The binder in these notes covers a patch of a phage major tail protein of the TP901-1 family, from Eubacteriales. The patch runs from a group of strands, across a loop, and onto a short helical stretch.

Target sequence: MKLKTNYKDALFDGARKYRITANADGTSGIADETVYTQEGDLFGANDINATNEAVNKLGNRRILKLTAAGWSGSYPFTQTVDAAGITVADDIKVIGVYVPANATLEQVKAWNKAAGYLMCNPDGVADGKITFKAYKKPAVDFQILTEGA

Starting sequence of the 66-residue minibinder: SELLDYFSEDADDDDYEAFAAYLKARLLQKMSLDEVDKIEKEFFRIVESGDDAAFEEFLRYVERLL

Computed backbone of the complex, before any changes:
């Protein structure tokens, strides 16, 4: 996620200056005659929409399935999964194992052990795909919760 | 009780985390997320306190909820 962080204000020496003129229709025109030393950046709908979109993504969660059979043959073991709508600009965090309501304690222990083999946050994000790394091959299928896109 | 038996052996951090995740999934079928979140926070507070009597009392309480 990459947002503009260097917006600049308009700067001017002295006072703001305006010229007011009467229009024939009874309205007034106002001309800004201030002498600026720095042109300020514009901030408009595109800027606030980009910020709001990024903020909405921060709380977005996914359930992704990792399969025991899907890991590569050598360290670091990798598995790539489909994640529709994800982009290379997204920052994904694993927040835990997804536990369905009918899970047994033994299943939850096994899933937590498998998820414990995952290395760091996923760092192989491509459009529509996420690649996970593991330092040991998980022995079971399990589902994880991700956050951030 | 089944929950007391689960913790009758040497429990480690993995056992506490697995139980918290198990408990959350089951209680969400019966109550609001806010209520479940409070119970989960109380569980970890009691675990971190090292108070065995409070821990046993907590397990008996949640066993009635399940």
């Amino acid at each position: 996620m990459k947002l503009k962080t260097n917006y600049k204000d308009a700067l001017f020496d002295g006072a703001r200056k305006y010229r007011i003129t009467a229009n024939a229709d009874g309205t007034s025109g106002i001309a800004d005659e201030t002498v600026y030393t720095q042109e300020g950046d514009l901030f408009g709908a595109n800027d606030i929409n980009a910020t709001n979109e990024a903020v909405n993504k921060l709380g977005n969660r996914r359930i992704l399935k990792l399969t025991a059979a899907g890991w590569s043959g050598s360290y670091p073991f990798t598995q790539t999964v489909d994640a529709a709508g994800i982009t290379v600009a997204d920052d994904i965090k694993v927040i835990g194992v997804y536990v369905p309501a009918n899970a047994t304690l033994e299943q939850v222990k096994a899933w937590n052990k498998a998820a414990g083999y995952l290395m760091c946050n996923p760092d192989g994000v491509a459009d529509g795909k996420i690649t996970f790394k593991a330092y040991k091959k998980p022995a079971v299928d399990f589902q994880i919760l991700t956050e951030g896109a | 009780s089944e929950l007391l038996d689960y913790f009758s052996e040497d429990a480690d951090d993995d056992d506490y985390e697995a139980f918290a995740a198990y408990l959350k999934a089951r209680l969400l079928q019966k109550m609001s997320l806010d209520e479940v979140d409070k119970i989960e926070k109380e569980f970890f507070r009691i675990v971190e306190s090292g108070d065995d009597a409070a821990f046993e009392e907590f397990l008996r309480y949640v066993e009635r909820l399940l």

On the target, the strands supply Arg61, Ile95, Val97 and Leu145, the loop runs from Tyr98 to Ala103, and the helical part carries Leu105, Glu106, Val108, Lys109 and Asn112.

Every structure and outcome here comes from a prediction model, with nothing measured in the lab. Each design makes swaps in the best binder so far, called the reference, and is compared with it. The first reference is the starting sequence, which the model cannot place reliably on the target.

## Design 1

R26Q changes an arginine in the binder's second helix, whose contacts are still undefined. The swap is predicted to impair binding and is dropped. The variant has no reliable placement either, so contacts cannot explain the result.

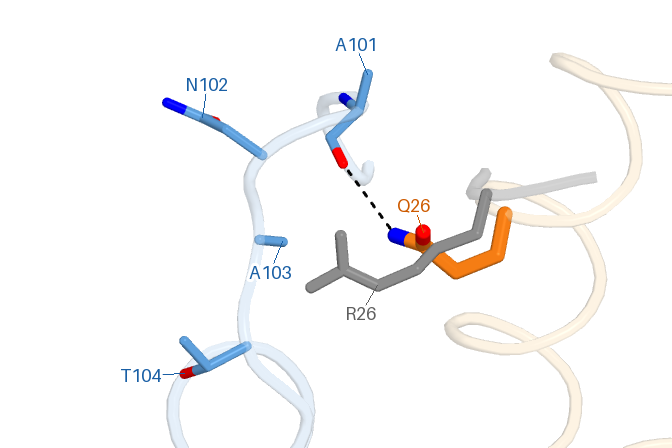
R26Q near target Ala101 to Thr104, with the old side chain gray, the new one orange and target residues blue. Each close-up shows one of several predicted models, with close polar atoms joined by dashes; the text follows the consensus of the predictions, so the two can differ.

## Design 2

D14E lengthens an acidic side chain in the same helix, again without known contacts. It is predicted to be neutral, and the reference stays. Glu14 finds no steady partner on the target.

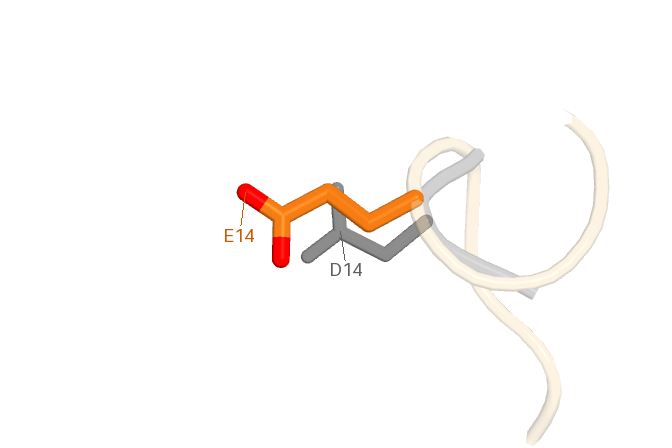
D14E, with the old binder laid onto the new pose and no target residue close enough to draw.

## Design 3

Y6K, in the first helix, joins D14E and A25S in the second; none of the old residues has defined contacts. This design is predicted to bind better and becomes the reference.

Lys6 hydrogen-bonds to the backbone of target Ala103 and leans on Leu105. Glu14 rests against target Lys109, while Ser25 fits against target Tyr98 and Val99, hydrogen-bonding to the latter's backbone. D14E alone was neutral, so at least one of the other swaps is probably needed.

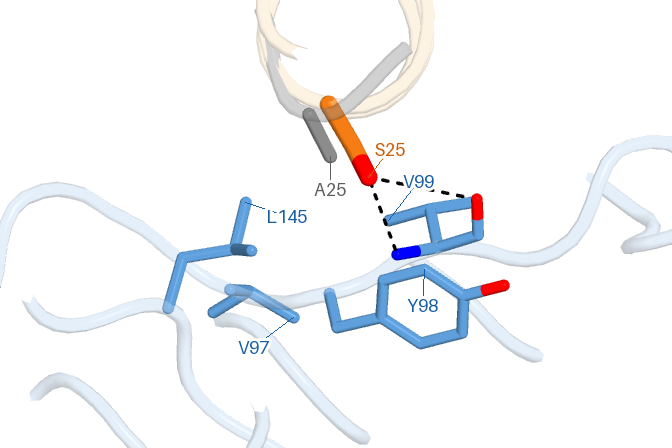
A25S beside target Val97, Tyr98, Val99 and Leu145, with the old binder laid onto the new pose.

## Design 4

E14R reverses the charge beside target Lys109. Y22F removes the hydroxyl from a tyrosine that touches target Val99 and Ala101 and hydrogen-bonds to the Ala101 backbone.

The modelled interaction gets much weaker, and the design is discarded. No dependable pose remains. Repulsion between arginine and lysine could contribute, as could the missing hydroxyl.

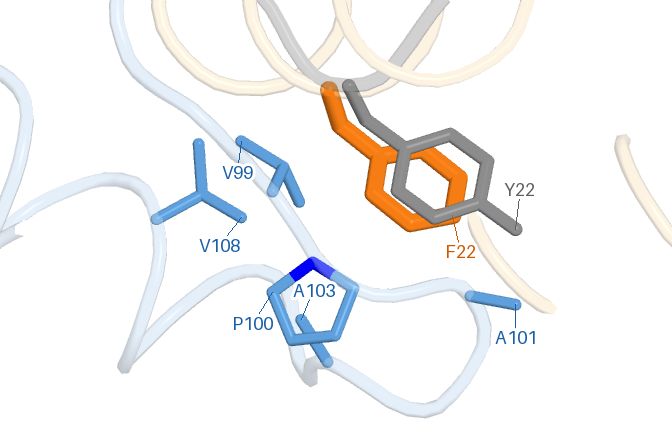
Y22F near target Val99, Ala101 and Val108, with the variant laid onto the earlier pose.

## Design 5

The swaps are D15E, S25E and R26W. Asp15 forms a salt bridge with target Lys109, Ser25 sits against the target loop, and Arg26 touches target Ala101.

The design is predicted to bind far worse and is set aside. The model can no longer place it. Glutamate may be too large for the serine's site, though either other swap could be responsible.

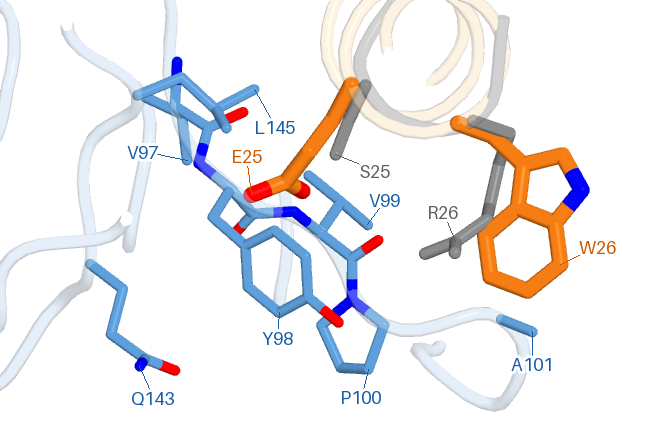
S25E and R26W along target Val97 to Ala101, with the variant laid onto the earlier pose.

## Design 6

M31D alters a binder loop residue whose backbone hydrogen-bonds to target Arg61. Predicted binding is about the same, so methionine stays.

Asp31 keeps the bond, as one would expect of a contact made by the backbone. Elsewhere, binder Phe7 and Ala18 come to touch target Leu105.

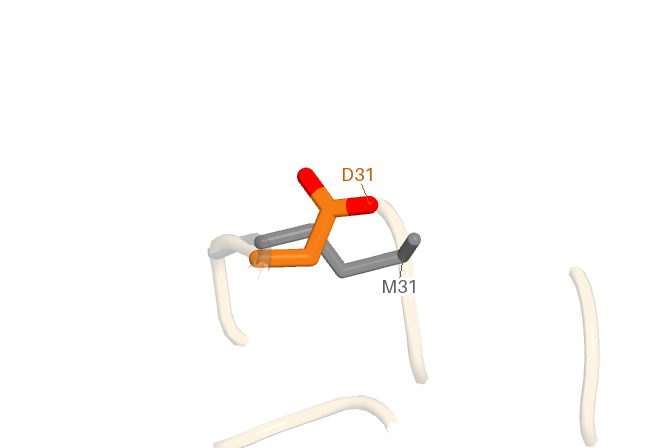
M31D, with no target residue near enough to be drawn.

## Design 7

K6N, E17D and L28V each shorten a side chain. Lys6 reaches target Ala103 and Leu105, and Glu17 grazes target Asn112. Leu28 lies against target Ile95 and bonds through its backbone to Arg61.

Together they are expected to reduce affinity sharply, and none is kept. The binder loses its defined position, perhaps because the shorter residues cannot reach their partners.

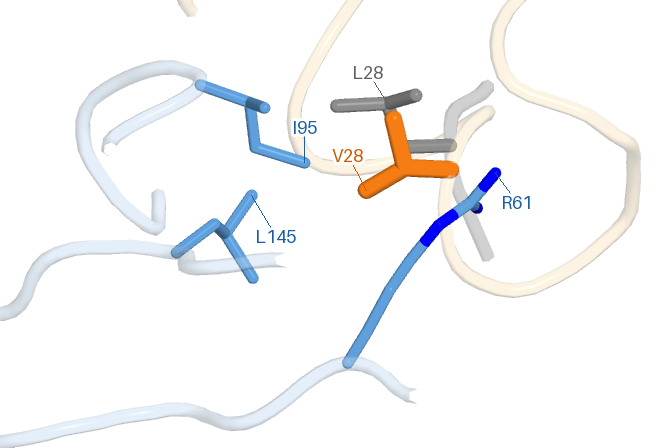
L28V beside target Arg61, Ile95 and Leu145.

## Design 8

A21T replaces an alanine that only brushes target Val99, Val108 and Asn112. The swap is predicted to be beneficial, and this design becomes the reference.

Thr21 nestles against Val108 and Asn112 and hydrogen-bonds to Asn112. Its methyl and hydroxyl groups appear to suit a site that is partly nonpolar and partly polar. Binder Phe7 and Ala18 also meet target Leu105, and Ser25 gains a bond to the target's Val97 backbone.

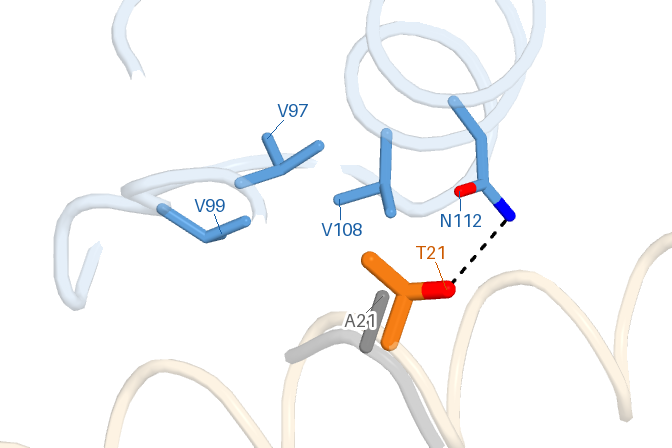
A21T among target Val97, Val99, Val108 and Asn112.

## Design 9

T21A removes the threonine at target Val108 and Asn112, and Y22F removes the hydroxyl bonded to target Ala101. The modelled interaction gets weaker, so the reference stands.

Ala21 makes only glancing contact, and Phe22 keeps the ring's packing without the hydrogen bond. Both losses may matter. This sequence differs from design 4 only at position 14 and still has a pose, which implicates Arg14 in that earlier collapse.

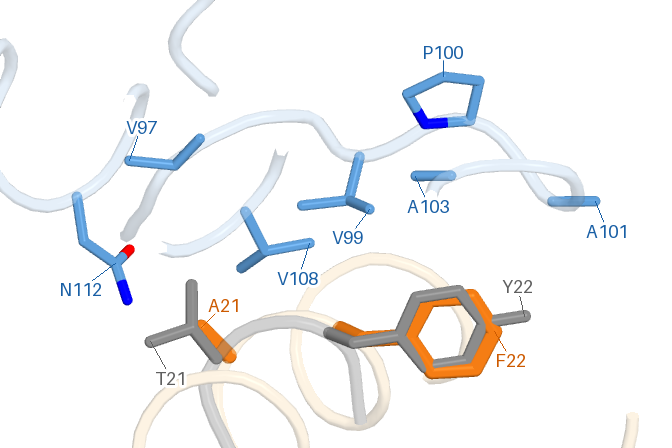
Y22F and T21A near target Val99, Ala101, Val108 and Asn112.

## Design 10

E14D, Y22Q and Q29M change residues that touch target Lys109, Val99 and Ala101, and Tyr98, respectively. The combination is predicted to be deleterious and is dropped.

Asp14 still meets Lys109, and Met29 adds target Leu145 to its Tyr98 contact, but Gln22 retains only Val99. Binder Lys6 loses its hydrogen bond, and Phe7 and Phe19 leave target Leu105. Losing the tyrosine is a plausible cause, though it is not isolated.

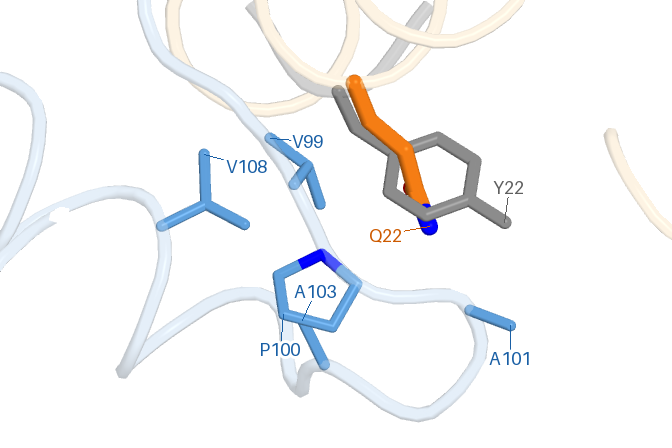
Y22Q near target Val99, Pro100, Ala101 and Val108.

## Design 11

L4R changes a first-helix residue with no lasting target contact. R26Q replaces an arginine that now bonds to the target's Val99 backbone and lies over Pro100 and Ala101. The pair is predicted to improve binding, and both swaps enter the reference.

Arg4 also stays off the target, while Gln26 keeps the bond and the Ala101 contact. Binder Thr21 gains target Val97 as Ser25 loses its bond there. These contacts do not clearly explain the gain. R26Q was unfavorable in design 1, so its effect may depend on context, or Arg4 may be responsible.

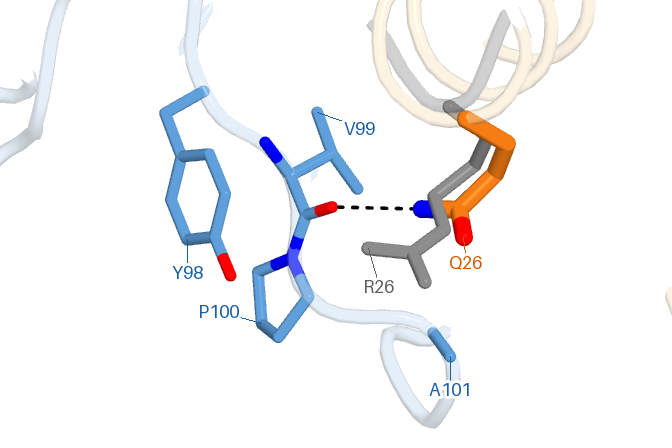
R26Q beside target Tyr98 to Ala101.

## Design 12

D15Y replaces the aspartate that forms a salt bridge with target Lys109 while sitting near the like-charged target Glu106. The swap is expected to reduce affinity and is not retained.

Tyr15 touches target Leu105, Glu106 and Lys109 and hydrogen-bonds to Glu106, but the salt bridge is gone and binder Phe7 leaves Leu105. The charge pair seems worth more than the added surface.

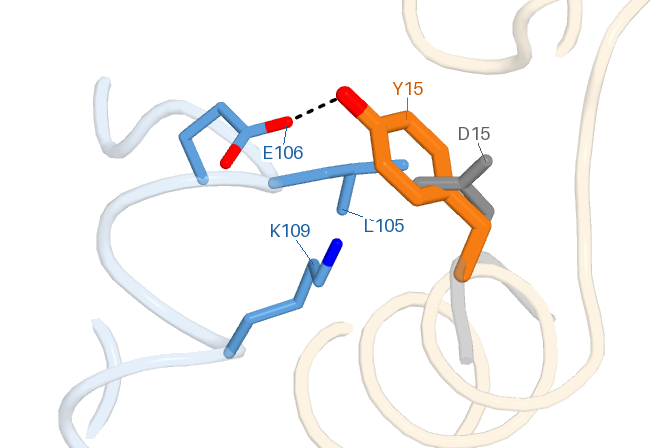
D15Y against target Leu105, Glu106 and Lys109.

## Design 13

D15H, E17S and S25E alter the salt bridge to target Lys109, a light touch on target Asn112, and the fit against target Tyr98 and Val99. The design is predicted to bind much worse and is discarded.

No reliable pose survives. Losing the acid may hurt as in design 12, and Glu25 has again accompanied a collapse.

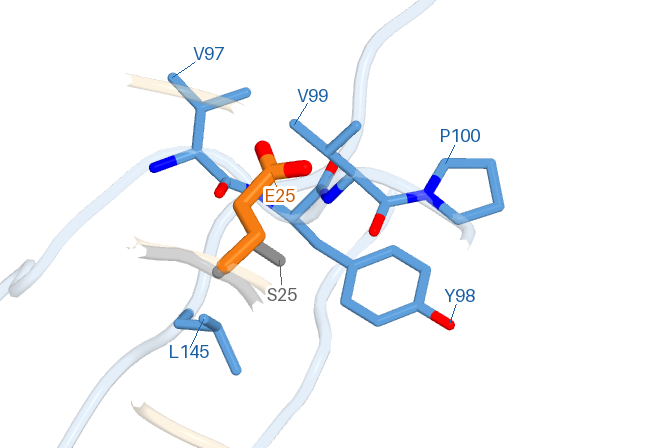
S25E near target Val97 to Pro100 and Leu145, with the variant laid onto the earlier pose.

## Design 14

Q26R replaces the glutamine at target Val99 and Ala101, and F55L changes a fourth-helix residue with no steady target contact. The pair is predicted to impair binding, leaving the reference in place.

Arg26 keeps those contacts and adds target Pro100, and Ser25 regains its bond to target Val97. However, Thr21 loses Val97 and binder Leu33 loses target Ile95. Leu55 makes no steady contact, so any effect it has is presumably through the binder's fold.

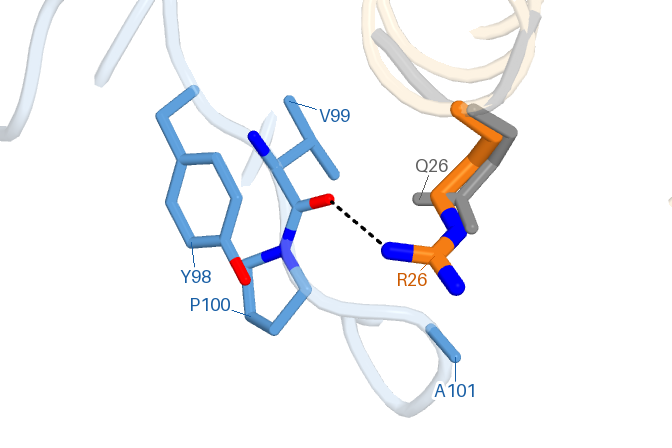
Q26R beside target Tyr98 to Ala101.

## Design 15

Here Q26R, at target Val99 and Ala101, comes with F7L and E48A. Phe7 rests on target Leu105, and Glu48, in the third helix, has no steady partner. Predicted binding is essentially unchanged, and the swaps are not adopted.

Leu7 only skims Leu105, Arg26 touches Ala101 without the Val99 bond, and Ala48 stays off the target. Other contacts come and go, and they do not explain why the result is level.

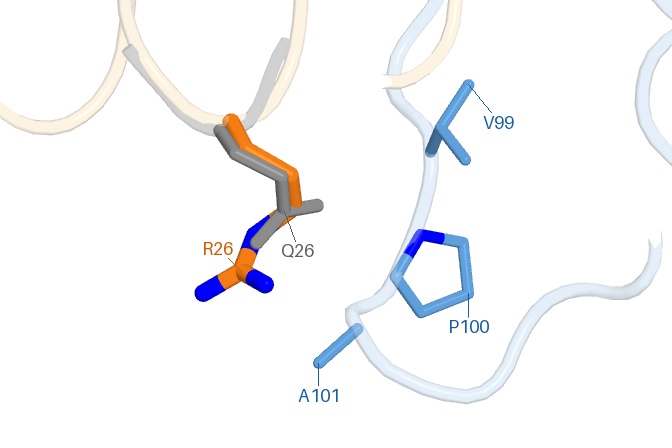
Q26R near target Val99, Pro100 and Ala101.

## Design 16

F19L shrinks a side chain resting on target Leu105, and Q26R again replaces the glutamine on the target loop. This design is predicted to bind worse and is dropped.

Leu19 still reaches Leu105, but binder Phe7 no longer does, and Arg26 lacks the Val99 bond. Since design 15 tolerated Arg26, looser packing around Leu105 may contribute.

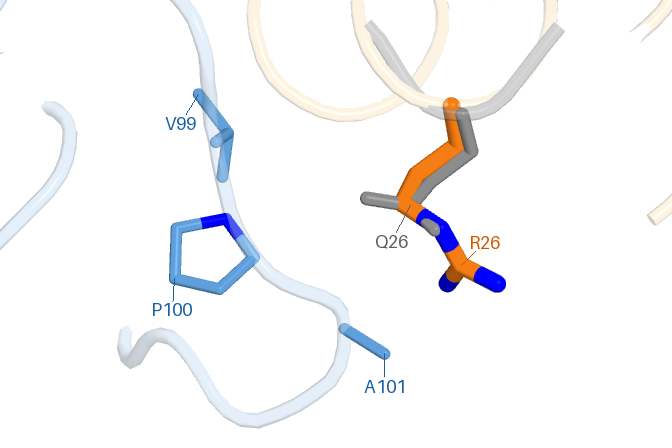
Q26R alongside target Val99, Pro100 and Ala101.

## Design 17

The swaps are F7N, E14Q and K24L. Phe7 touches target Leu105, Glu14 touches target Lys109, and Lys24 hydrogen-bonds to the target's Ile95 backbone.

The modelled interaction gets far weaker, and all three are rejected. The pose becomes uncertain. A nonpolar ring, a negative charge and a side-chain hydrogen-bond donor disappear together, so the blame cannot be divided.

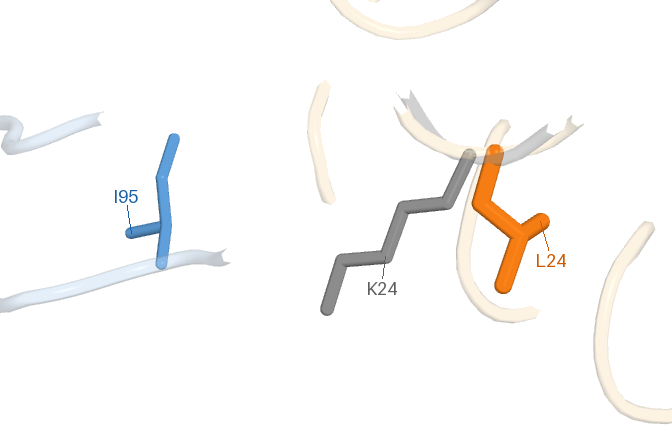
K24L near target Ile95, with the variant laid onto the earlier pose.

## Design 18

Y22V, K24Q and S25Y change residues that hydrogen-bond to the target backbone at Ala101, Ile95 and Val99, respectively. The set is predicted to be strongly deleterious and is not carried forward.

The binder has no trustworthy placement. Valine cannot supply the tyrosine's hydroxyl, and a ring at position 25 may crowd the target loop.

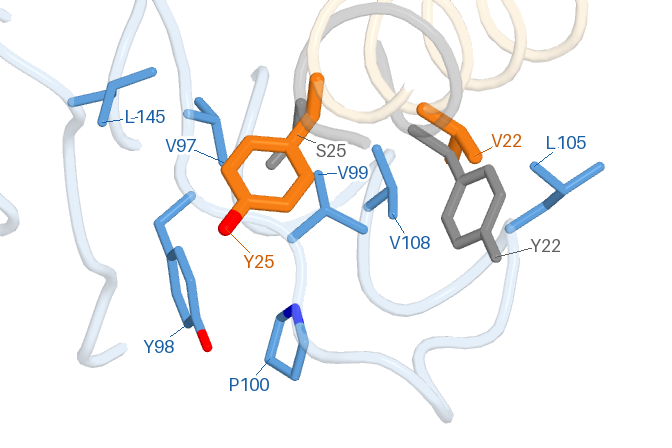
S25Y and Y22V near target Val97 to Pro100, Leu105 and Val108.

## Design 19

D12W puts tryptophan in a binder loop, where aspartate makes only faint contact with target Lys109. It is expected to reduce affinity, so aspartate stays.

Trp12 lies against target Thr104, Leu105 and Val108. Meanwhile binder Lys6 and Phe7 lose Leu105, and Glu14 loses Lys109. The large ring appears to displace more useful contacts than it supplies.

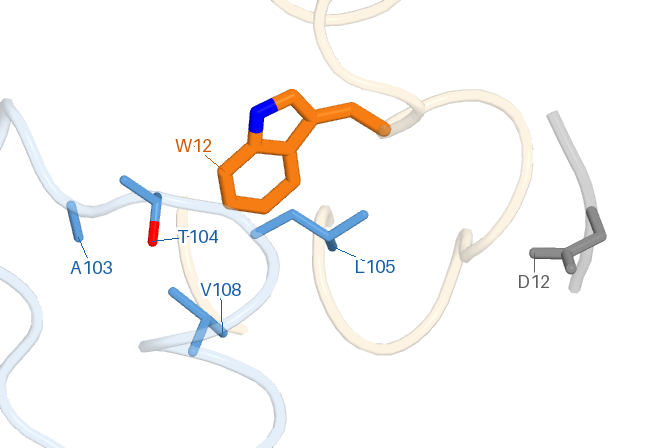
D12W near target Ala103, Thr104, Leu105 and Val108, with the old binder laid onto the new pose.

## What the predictions favor

The best overall is design 11, carrying L4R, Y6K, D14E, A21T, A25S and R26Q. It has a confidently modelled interface and is predicted to bind far better than the start.

Final sequence: SELRDKFSEDADDEDYEAFATYLKSQLLQKMSLDEVDKIEKEFFRIVESGDDAAFEEFLRYVERLL

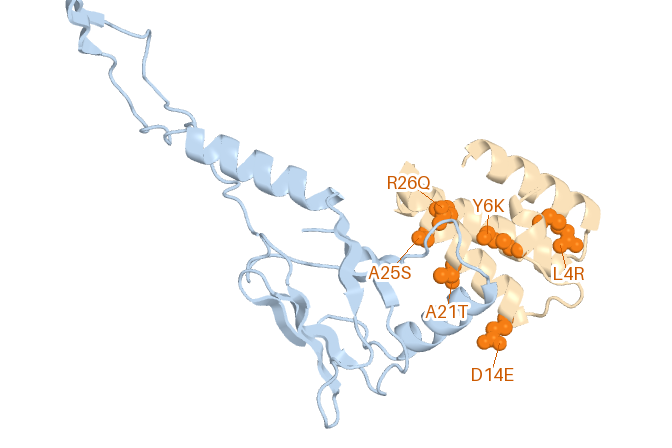
The final complex, with the target pale blue, the binder pale orange and side chains changed from the start as orange spheres.

The binder's second helix carries most of the interface. The predictions favor acidic residues at positions 14 and 15 facing target Lys109, and threonine at 21 against target Val97, Val108 and Asn112. Single swaps support Asp15 and Thr21 most directly.

Along the target's exposed backbone, the favored design places hydrogen-bond donors: Lys24 at Ile95, Ser25 and Gln26 at Val99, Tyr22 at Ala101, and Lys6 at Ala103. The evidence for each comes largely from combined swaps. Nonpolar side chains complete the fit, with binder Phe7, Ala18 and Phe19 around target Leu105, and Leu28 and Leu33 on target Ile95. Target Arg61 bonds to the binder's backbone at 28 and 31, and position 31 tolerates aspartate.

The predictions argue against a positive charge at 14 and bulky aromatics at 12 or 15, even though those rings add contacts. Less directly, they discourage enlarging Ser25 or replacing Tyr22.